Side-chain choices for a minibinder against glutaconyl-CoA decarboxylase subunit gamma

The chemical problem here was how to fit helices against a surface built mostly from beta strands, covering its aromatic and aliphatic side chains while leaving its charged groups and exposed backbone with polar partners. The target was glutaconyl-CoA decarboxylase subunit gamma from Cytophagales, and the binder was a 90-residue helical minibinder.

Target sequence: MYQAIVNNGNVFQISQTKEGLSLNDTPLAWDLAPLPGGGFHILVEGRSYQAELVEYLPEEKVYSLKVNGKILQVKVKDRYDLLLDQLGMSDLASNKINQVKAPMPGLILDIKVSPGDTVKKGDPLLILEAMKMENVLKSPGDGQVQSILVKKGESVEKNQILIQF

Starting binder: SYRALLRSLLRESGLGEGAFPPTPEGRAVMAAYLAAILQAAPDGDDEEEDRQRIRRTLLRLLPYLRNSPDARLRRLYRRFARRFRRLERQ

Predicted complex (target, then binder):
């Protein structure tokens, strides 16, 4: 079971079973011809389409397809994505972060970011002295810094919130 | 019609088989293609545009059949090419 959302508009429920392809719980048949240079010619419900994938953004699960000369963006949600949506937990499946916490007690030696900064996974955030070592705390995901809850020279405890996104 | 010819060609040749692997990734791409096609479907009917699109696809696929290492596909080429030429004279 997949939900496909096109250009933030129409939503389609799509599944493939042993009995065939289904659209919104209604059986559907199509015929596909792969084309030289990529893409397909597709026959469905008596109409013809030329379609090719132009771009895929795996972290957003968004596909950009060119269909008969028009570019369309499709977000595809699988069963797990739909379950998380029902529980209000879709942000937990995101690569985006909400908070950064201290992994261990220590002393803040330096802060590498400021409120308003945009960070990506792996970007340095601050330096924590712990176990006689300097530890560079790196961003676990993408986000924009909203606030920094600690200062250089401050002692912190394990799980203390350091940065809010 | 060109449509009937293309449909017969695809079903007898098996060219579309394996287009989307039976994996989560393959099914997701398949769902994206289907949704995009259905969103792009026109409200009205444009039979001539469909006809020309199908004709162009036949012109691209027939050389593939002719040059295939698979003798079965080369035999299909001969039959479908003859039918295609008949339609072109209309």
């Amino acid at each position: 079971m997949y939900q496909a959302i096109v250009n933030n508009g129409n939503v389609f429920q799509i599944s493939q079973t042993k009995e065939g392809l289904s659209l919104n719980d209604t059986p559907l048949a199509w015929d596909l011809a792969p084309l030289p240079g990529g893409g397909f010619h597709i026959l469905v419900e008596g109409r013809s389409y030329q379609a090719e994938l132009v771009e895929y953004l795996p972290e957003e699960k968004v596909y950009s397809l060119k269909v008969n000369g028009k570019i369309l963006q499709v977000k595809v949600k699988d069963r797990y994505d739909l379950l998380l949506d029902q529980l209000g937990m879709s942000d937990l499946a995101s690569n985006k972060i909400n908070q950064v916490k201290a992994p261990m007690p220590g002393l803040i030696l330096d802060i590498k970011v400021s409120p308003g900064d945009t960070v990506k996974k792996g970007d340095p955030l601050l330096i924590l002295e712990a176990m006689k070592m300097e530890n560079v705390l790196k961003s676990p995901g993408d986000g924009q810094v909203q606030s920094i809850l600690v200062k250089k020279g401050e002692s912190v405890e394990k799980n203390q919130i350091l940065i809010q996104f | 019609s060109y449509r009937a010819l293309l449909r017969s060609l695809l079903r007898e040749s098996g060219l579309g088989e394996g287009a989307f692997p039976p994996t989560p990734e393959g099914r997701a791409v398949m769902a994206a293609y289907l949704a995009a096609i259905l969103q792009a479907a026109p409200d009205g009917d444009d039979e001539e545009e469909d006809r020309q699109r199908i004709r162009r696809t036949l012109l691209r696929l027939l050389p593939y059949l002719r040059n295939s290492p698979d003798a079965r596909l080369r035999r299909l080429y001969r039959r479908f090419a003859r039918r295609f030429r008949r339609l072109e004279r209309q």

Binder helix 2 lay along the hydrophobic strands, helix 1 ran past target D31, and helix 3 met target H41, R47 and S48. All structures and binding outcomes here were computed, not measured. Each round was compared with the working design, meaning the best variant up to that point.

1. On this prediction, A19V would make binding about the same. Alanine in this binder loop already touched target F40, and the larger valine found no further partner. The starting sequence remained the working design.

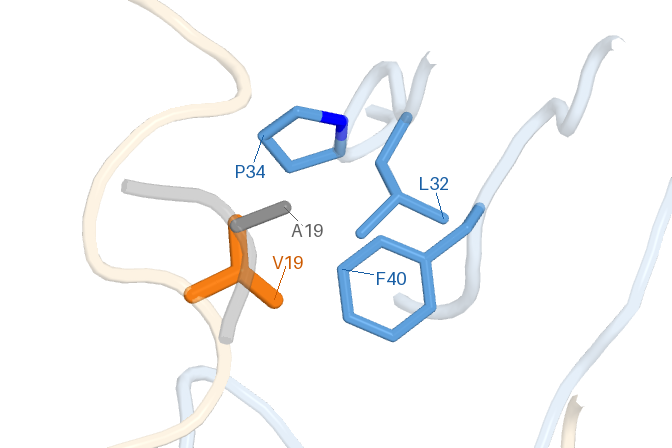
A19V near target L32, P34 and F40, with the old side chain gray, the new one orange and target residues blue. Here and below, any dashes link polar atoms that lie close in one sampled model; only those that persist from model to model count as bonds in the text.

2. A28E was expected to leave the complex about as stable as before. Alanine in helix 2 had only grazed the target, whereas glutamate lay against target Y2 and V76, formed a salt bridge with K61 and hydrogen-bonded to Y63. It also approached target D78, so charge repulsion and the cost of shedding water may have cancelled those gains. It was not kept.

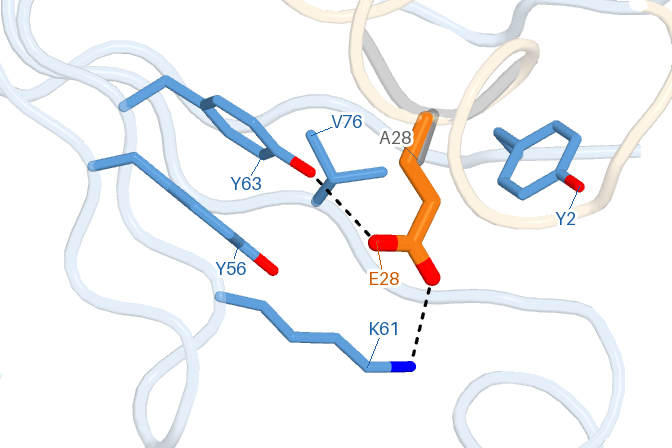
A28E with target Y2, K61, Y63 and V76.

3. With A28L+I37V, the binder's predicted hold tightened. Leucine contacted target Y2, K61, Y63 and V76, plausibly filling the space glutamate had reached without bringing a charge. The smaller valine at 37 kept target Y49 and exchanged I42 for V67. Neither substitution was tested alone, and both entered the working design.

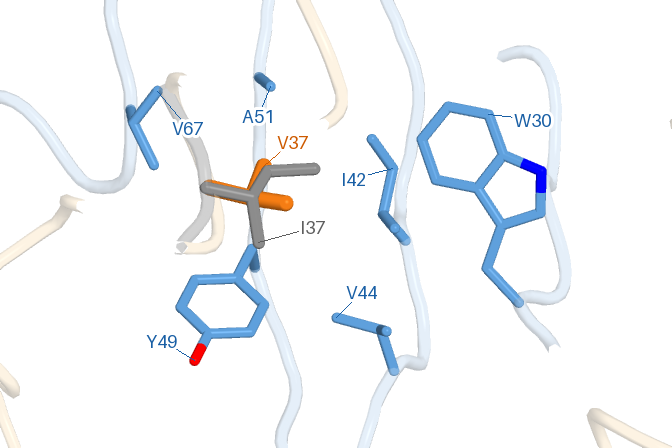
I37V with target I42, Y49 and V67.

4. As modelled, G16M+V37F would make binding far weaker. Methionine reached from a loop onto target D31 and L32, while phenylalanine traded target V67 for I42 and V44. Binder R11 lost its salt bridge to target D31, and binder L28 and V29 lost target Y63, suggesting that the added bulk disturbed the fit elsewhere. The pair was dropped.

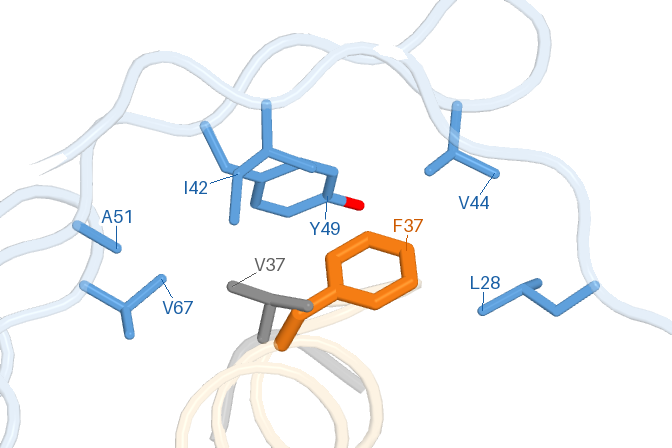
V37F with target I42, V44, Y49 and V67.

5. A40Y was expected to weaken the complex and was not kept. Tyrosine retained alanine's contacts with target Y49 and V67 and added N68 and K70. However, binder M30 lost target Q16, binder V37 lost target V67, and binder Q39 lost its hydrogen bond to the target N10 backbone. Accommodating the ring may have shifted helix 2.

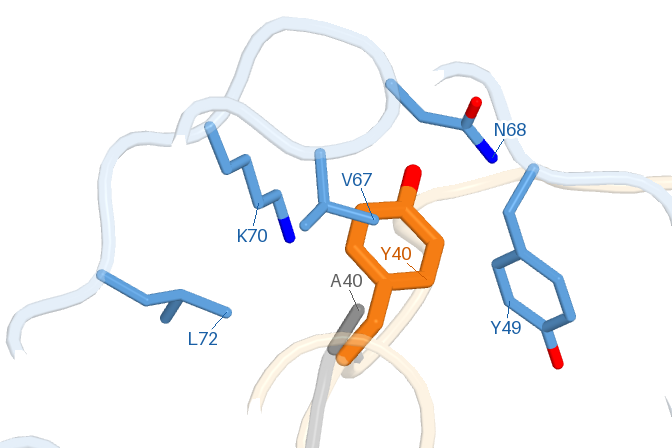
A40Y with target Y49, V67, N68 and K70.

6. With A32Y+A35E, the computed hold loosened sharply, and the pair was discarded. Binder A32 had sat against target Y63 and V74, and binder A35 against target F12. The variant could not be placed reliably, so there were no new contacts to interpret. Crowding at 32 or a charge against the aromatic ring could have been responsible.

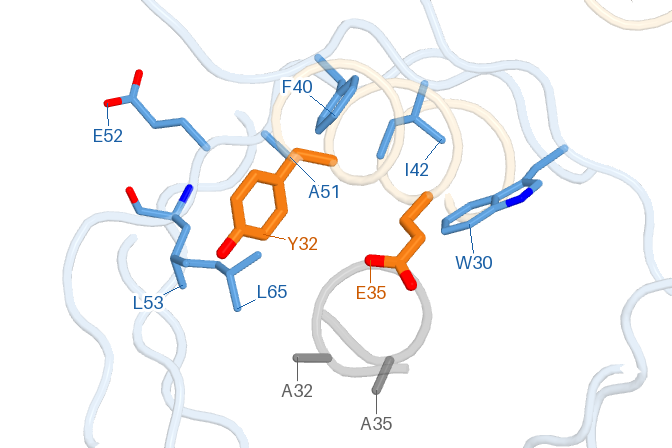
A32Y+A35E laid onto the earlier design's pose, with target W30, F40, L53 and L65.

7. By this prediction, R3L+D43S would make little difference to binding. At binder position 3, a hydrogen bond to the target G46 backbone gave way to hydrophobic contact with target L43. Serine gave up binder D43's salt bridge to target K70. These changes may have balanced, or each mattered little, and the working design stood.

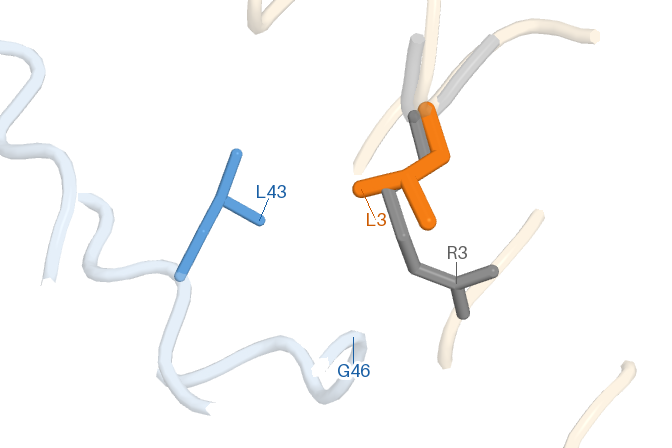
R3L with target L43 and G46.

8. L34Q+L38R was expected to weaken the complex. Glutamine stayed against target L21, L28 and W30 but lost I14. Arginine kept target F12 and L23, lost V44 and formed a salt bridge with E45. That bridge probably could not repay placing polar groups on so hydrophobic a surface, and both leucines stayed.

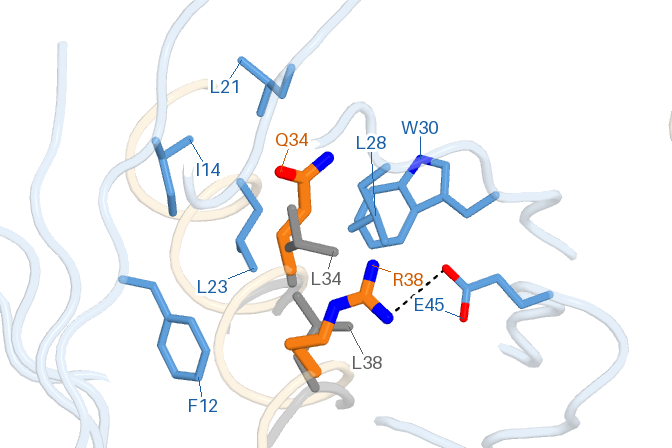
L34Q+L38R with target F12, I14, L21, W30 and E45.

9. With A35S+A36I, the predicted hold became far looser. The alanines had faced target F12 and L65, respectively, and the variant had no trustworthy placement to explain the result. Both replacements favor a helix less than alanine does, and isoleucine also needs more room, either of which might have mattered. Neither was kept.

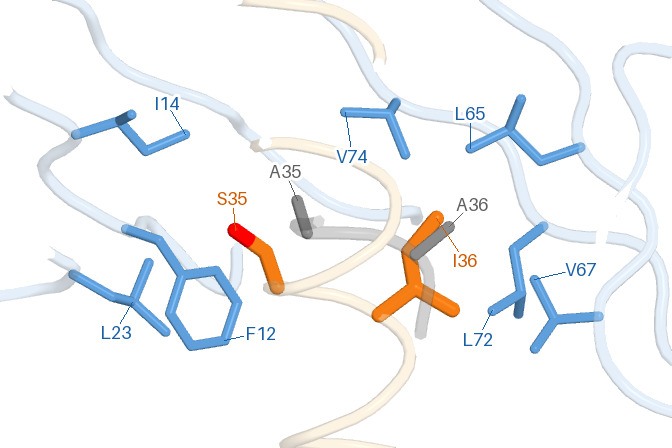
A35S+A36I with target F12, L65, V67 and L72.

10. On this calculation, R7K+V37F would make binding weaker. Lysine preserved the salt bridge to target D31, although binder R11 lost its own. Phenylalanine met target L28, V44 and Y49, while binder L28 again lost target Y63. The resemblance to round 4 cast suspicion on the ring without isolating it, and the pair was set aside.

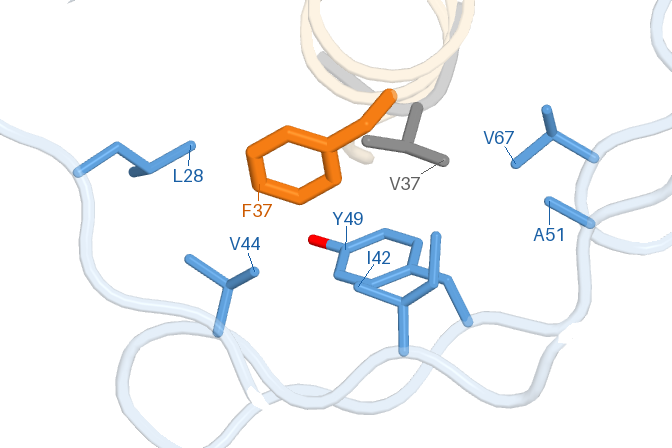
V37F with target L28, V44, Y49 and V67.

11. L34I+V37L was expected to give a weaker complex and was not adopted. Isoleucine kept the same target partners at 34, and leucine at 37 reached target W30 and I42 while leaving V67. Elsewhere, binder F20 lost target F40 and binder L28 lost target Y63. Since both positions stayed hydrophobic, shape was the likelier problem.

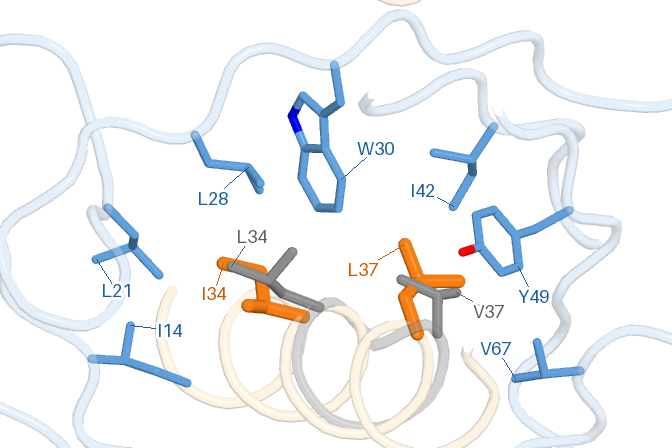
L34I+V37L with target I14, L21, W30, I42 and Y49.

12. With L28A+L34F, the modelled hold loosened. Alanine surrendered most of leucine's contact around target Y2, K61, Y63 and V76. Phenylalanine kept the existing partners at 34, though binder V37 lost target V67. The result fitted a benefit from filling position 28, but the ring could also have contributed. The working design was unchanged.

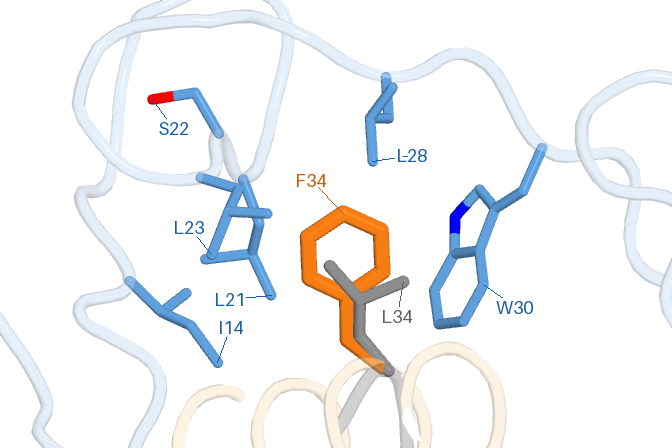
L34F with target I14, L21, L28 and W30.

13. On this prediction, R3Y+Q39A would make binding stronger. Tyrosine preserved the hydrogen bond to the target G46 backbone and lay against target L43 and R47, combining what arginine and leucine had offered separately. Alanine gave up glutamine's hydrogen bonds to target N10 but still touched V6, N10 and F12, and its backbone bonded to target N8. Binder R7 lost its salt bridge to target D31. Both substitutions were carried forward, their separate contributions unresolved.

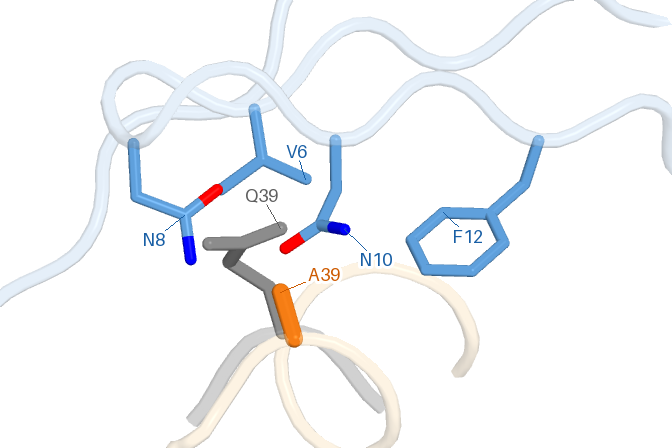
Q39A with target V6, N8, N10 and F12.

14. L28V+T57Q was expected to leave the strength of the complex essentially unchanged. Valine kept target Y2 and V76 and exchanged K61 for Y63, so a smaller hydrophobic group seemed adequate. Glutamine in helix 3 still touched target H41 but lacked threonine's hydrogen bond. The pair was not retained.

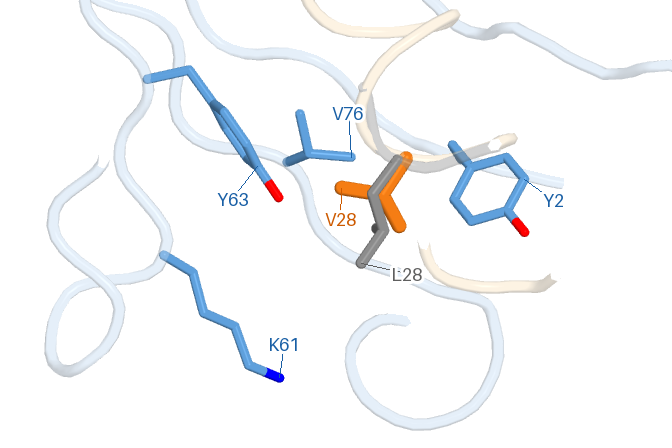
L28V with target Y2, K61, Y63 and V76.

15. With Y33W+D46V, the predicted hold stayed about level. Tryptophan covered most of tyrosine's site but lost target W30 and the hydrogen bond to the target L53 backbone. Renewed contact of binder L28 and V29 with target Y63 may have compensated. Binder position 46 only brushed target R47 in either form, and neither substitution was kept.

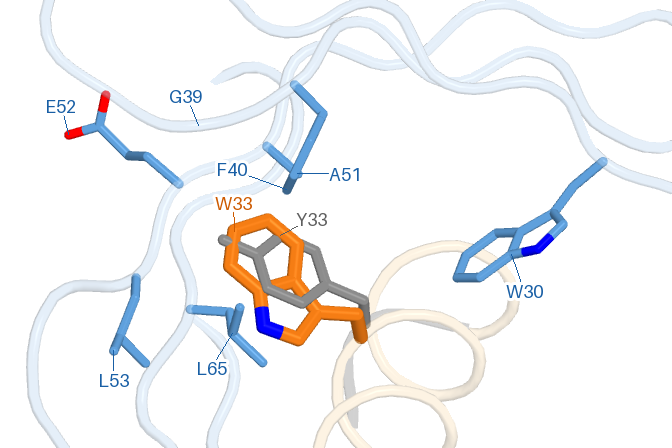
Y33W with target W30, F40, L53 and L65.

16. As computed, L10I would make binding stronger, and it was adopted. Both isomers touched target D31, L32 and A33, so the local partners did not explain the gain. Different branching may have adjusted how the binder sat: its L15 gained target P34, its R53 settled against target N68, and its R60 hydrogen-bonded to the target P36 backbone, although its M30 lost target I14.

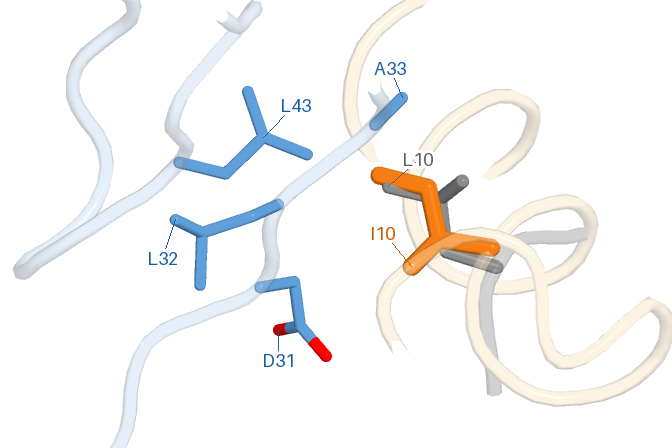
L10I with target D31, L32, A33 and L43.

The best design of the series carried R3Y+L10I+A28L+I37V+Q39A. It ranked far above the start in predicted binding, and its interface was modelled with confidence.

Final binder: SYYALLRSLIRESGLGEGAFPPTPEGRLVMAAYLAAVLAAAPDGDDEEEDRQRIRRTLLRLLPYLRNSPDARLRRLYRRFARRFRRLERQ

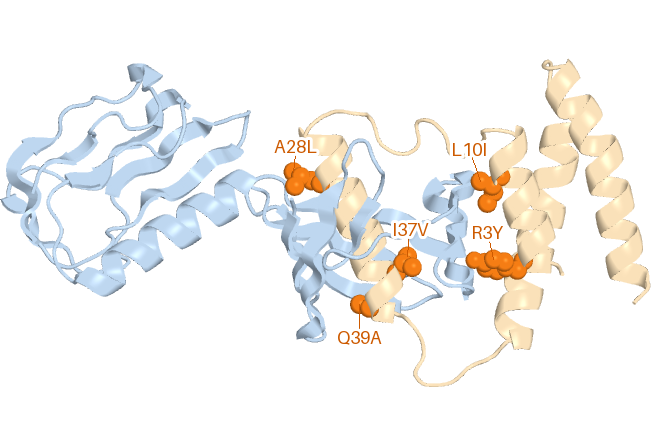
The final complex, with the target pale blue, the binder pale orange and side chains that differ from the start as orange spheres.

For this target, the predictions favored a closely fitted hydrophobic helix 2. That meant an aromatic residue at binder position 33 against target F40, L53 and L65, leucines at binder 34 and 38, and leucine or perhaps valine at binder 28 beside target Y2 and V76. Small side chains completed that face of the binder, with alanine at 32, 35, 36, 39 and 40 and valine at 37.

On the flanks, the favored binder had tyrosine at 3 reaching the target G46 backbone and isoleucine at 10. It also retained salt bridges from binder R11 and D50 to target D31 and R47, respectively, though neither binder residue was varied.

The predictions argued against a large ring at binder 40. Less certainly, because those substitutions came in pairs, they also disfavored extra bulk at 32 or 36, phenylalanine or leucine at 37, replacing the leucine at 34, and polar groups at 35 or 38. New local contacts were a poor guide on their own, since they often came with losses elsewhere along the interface.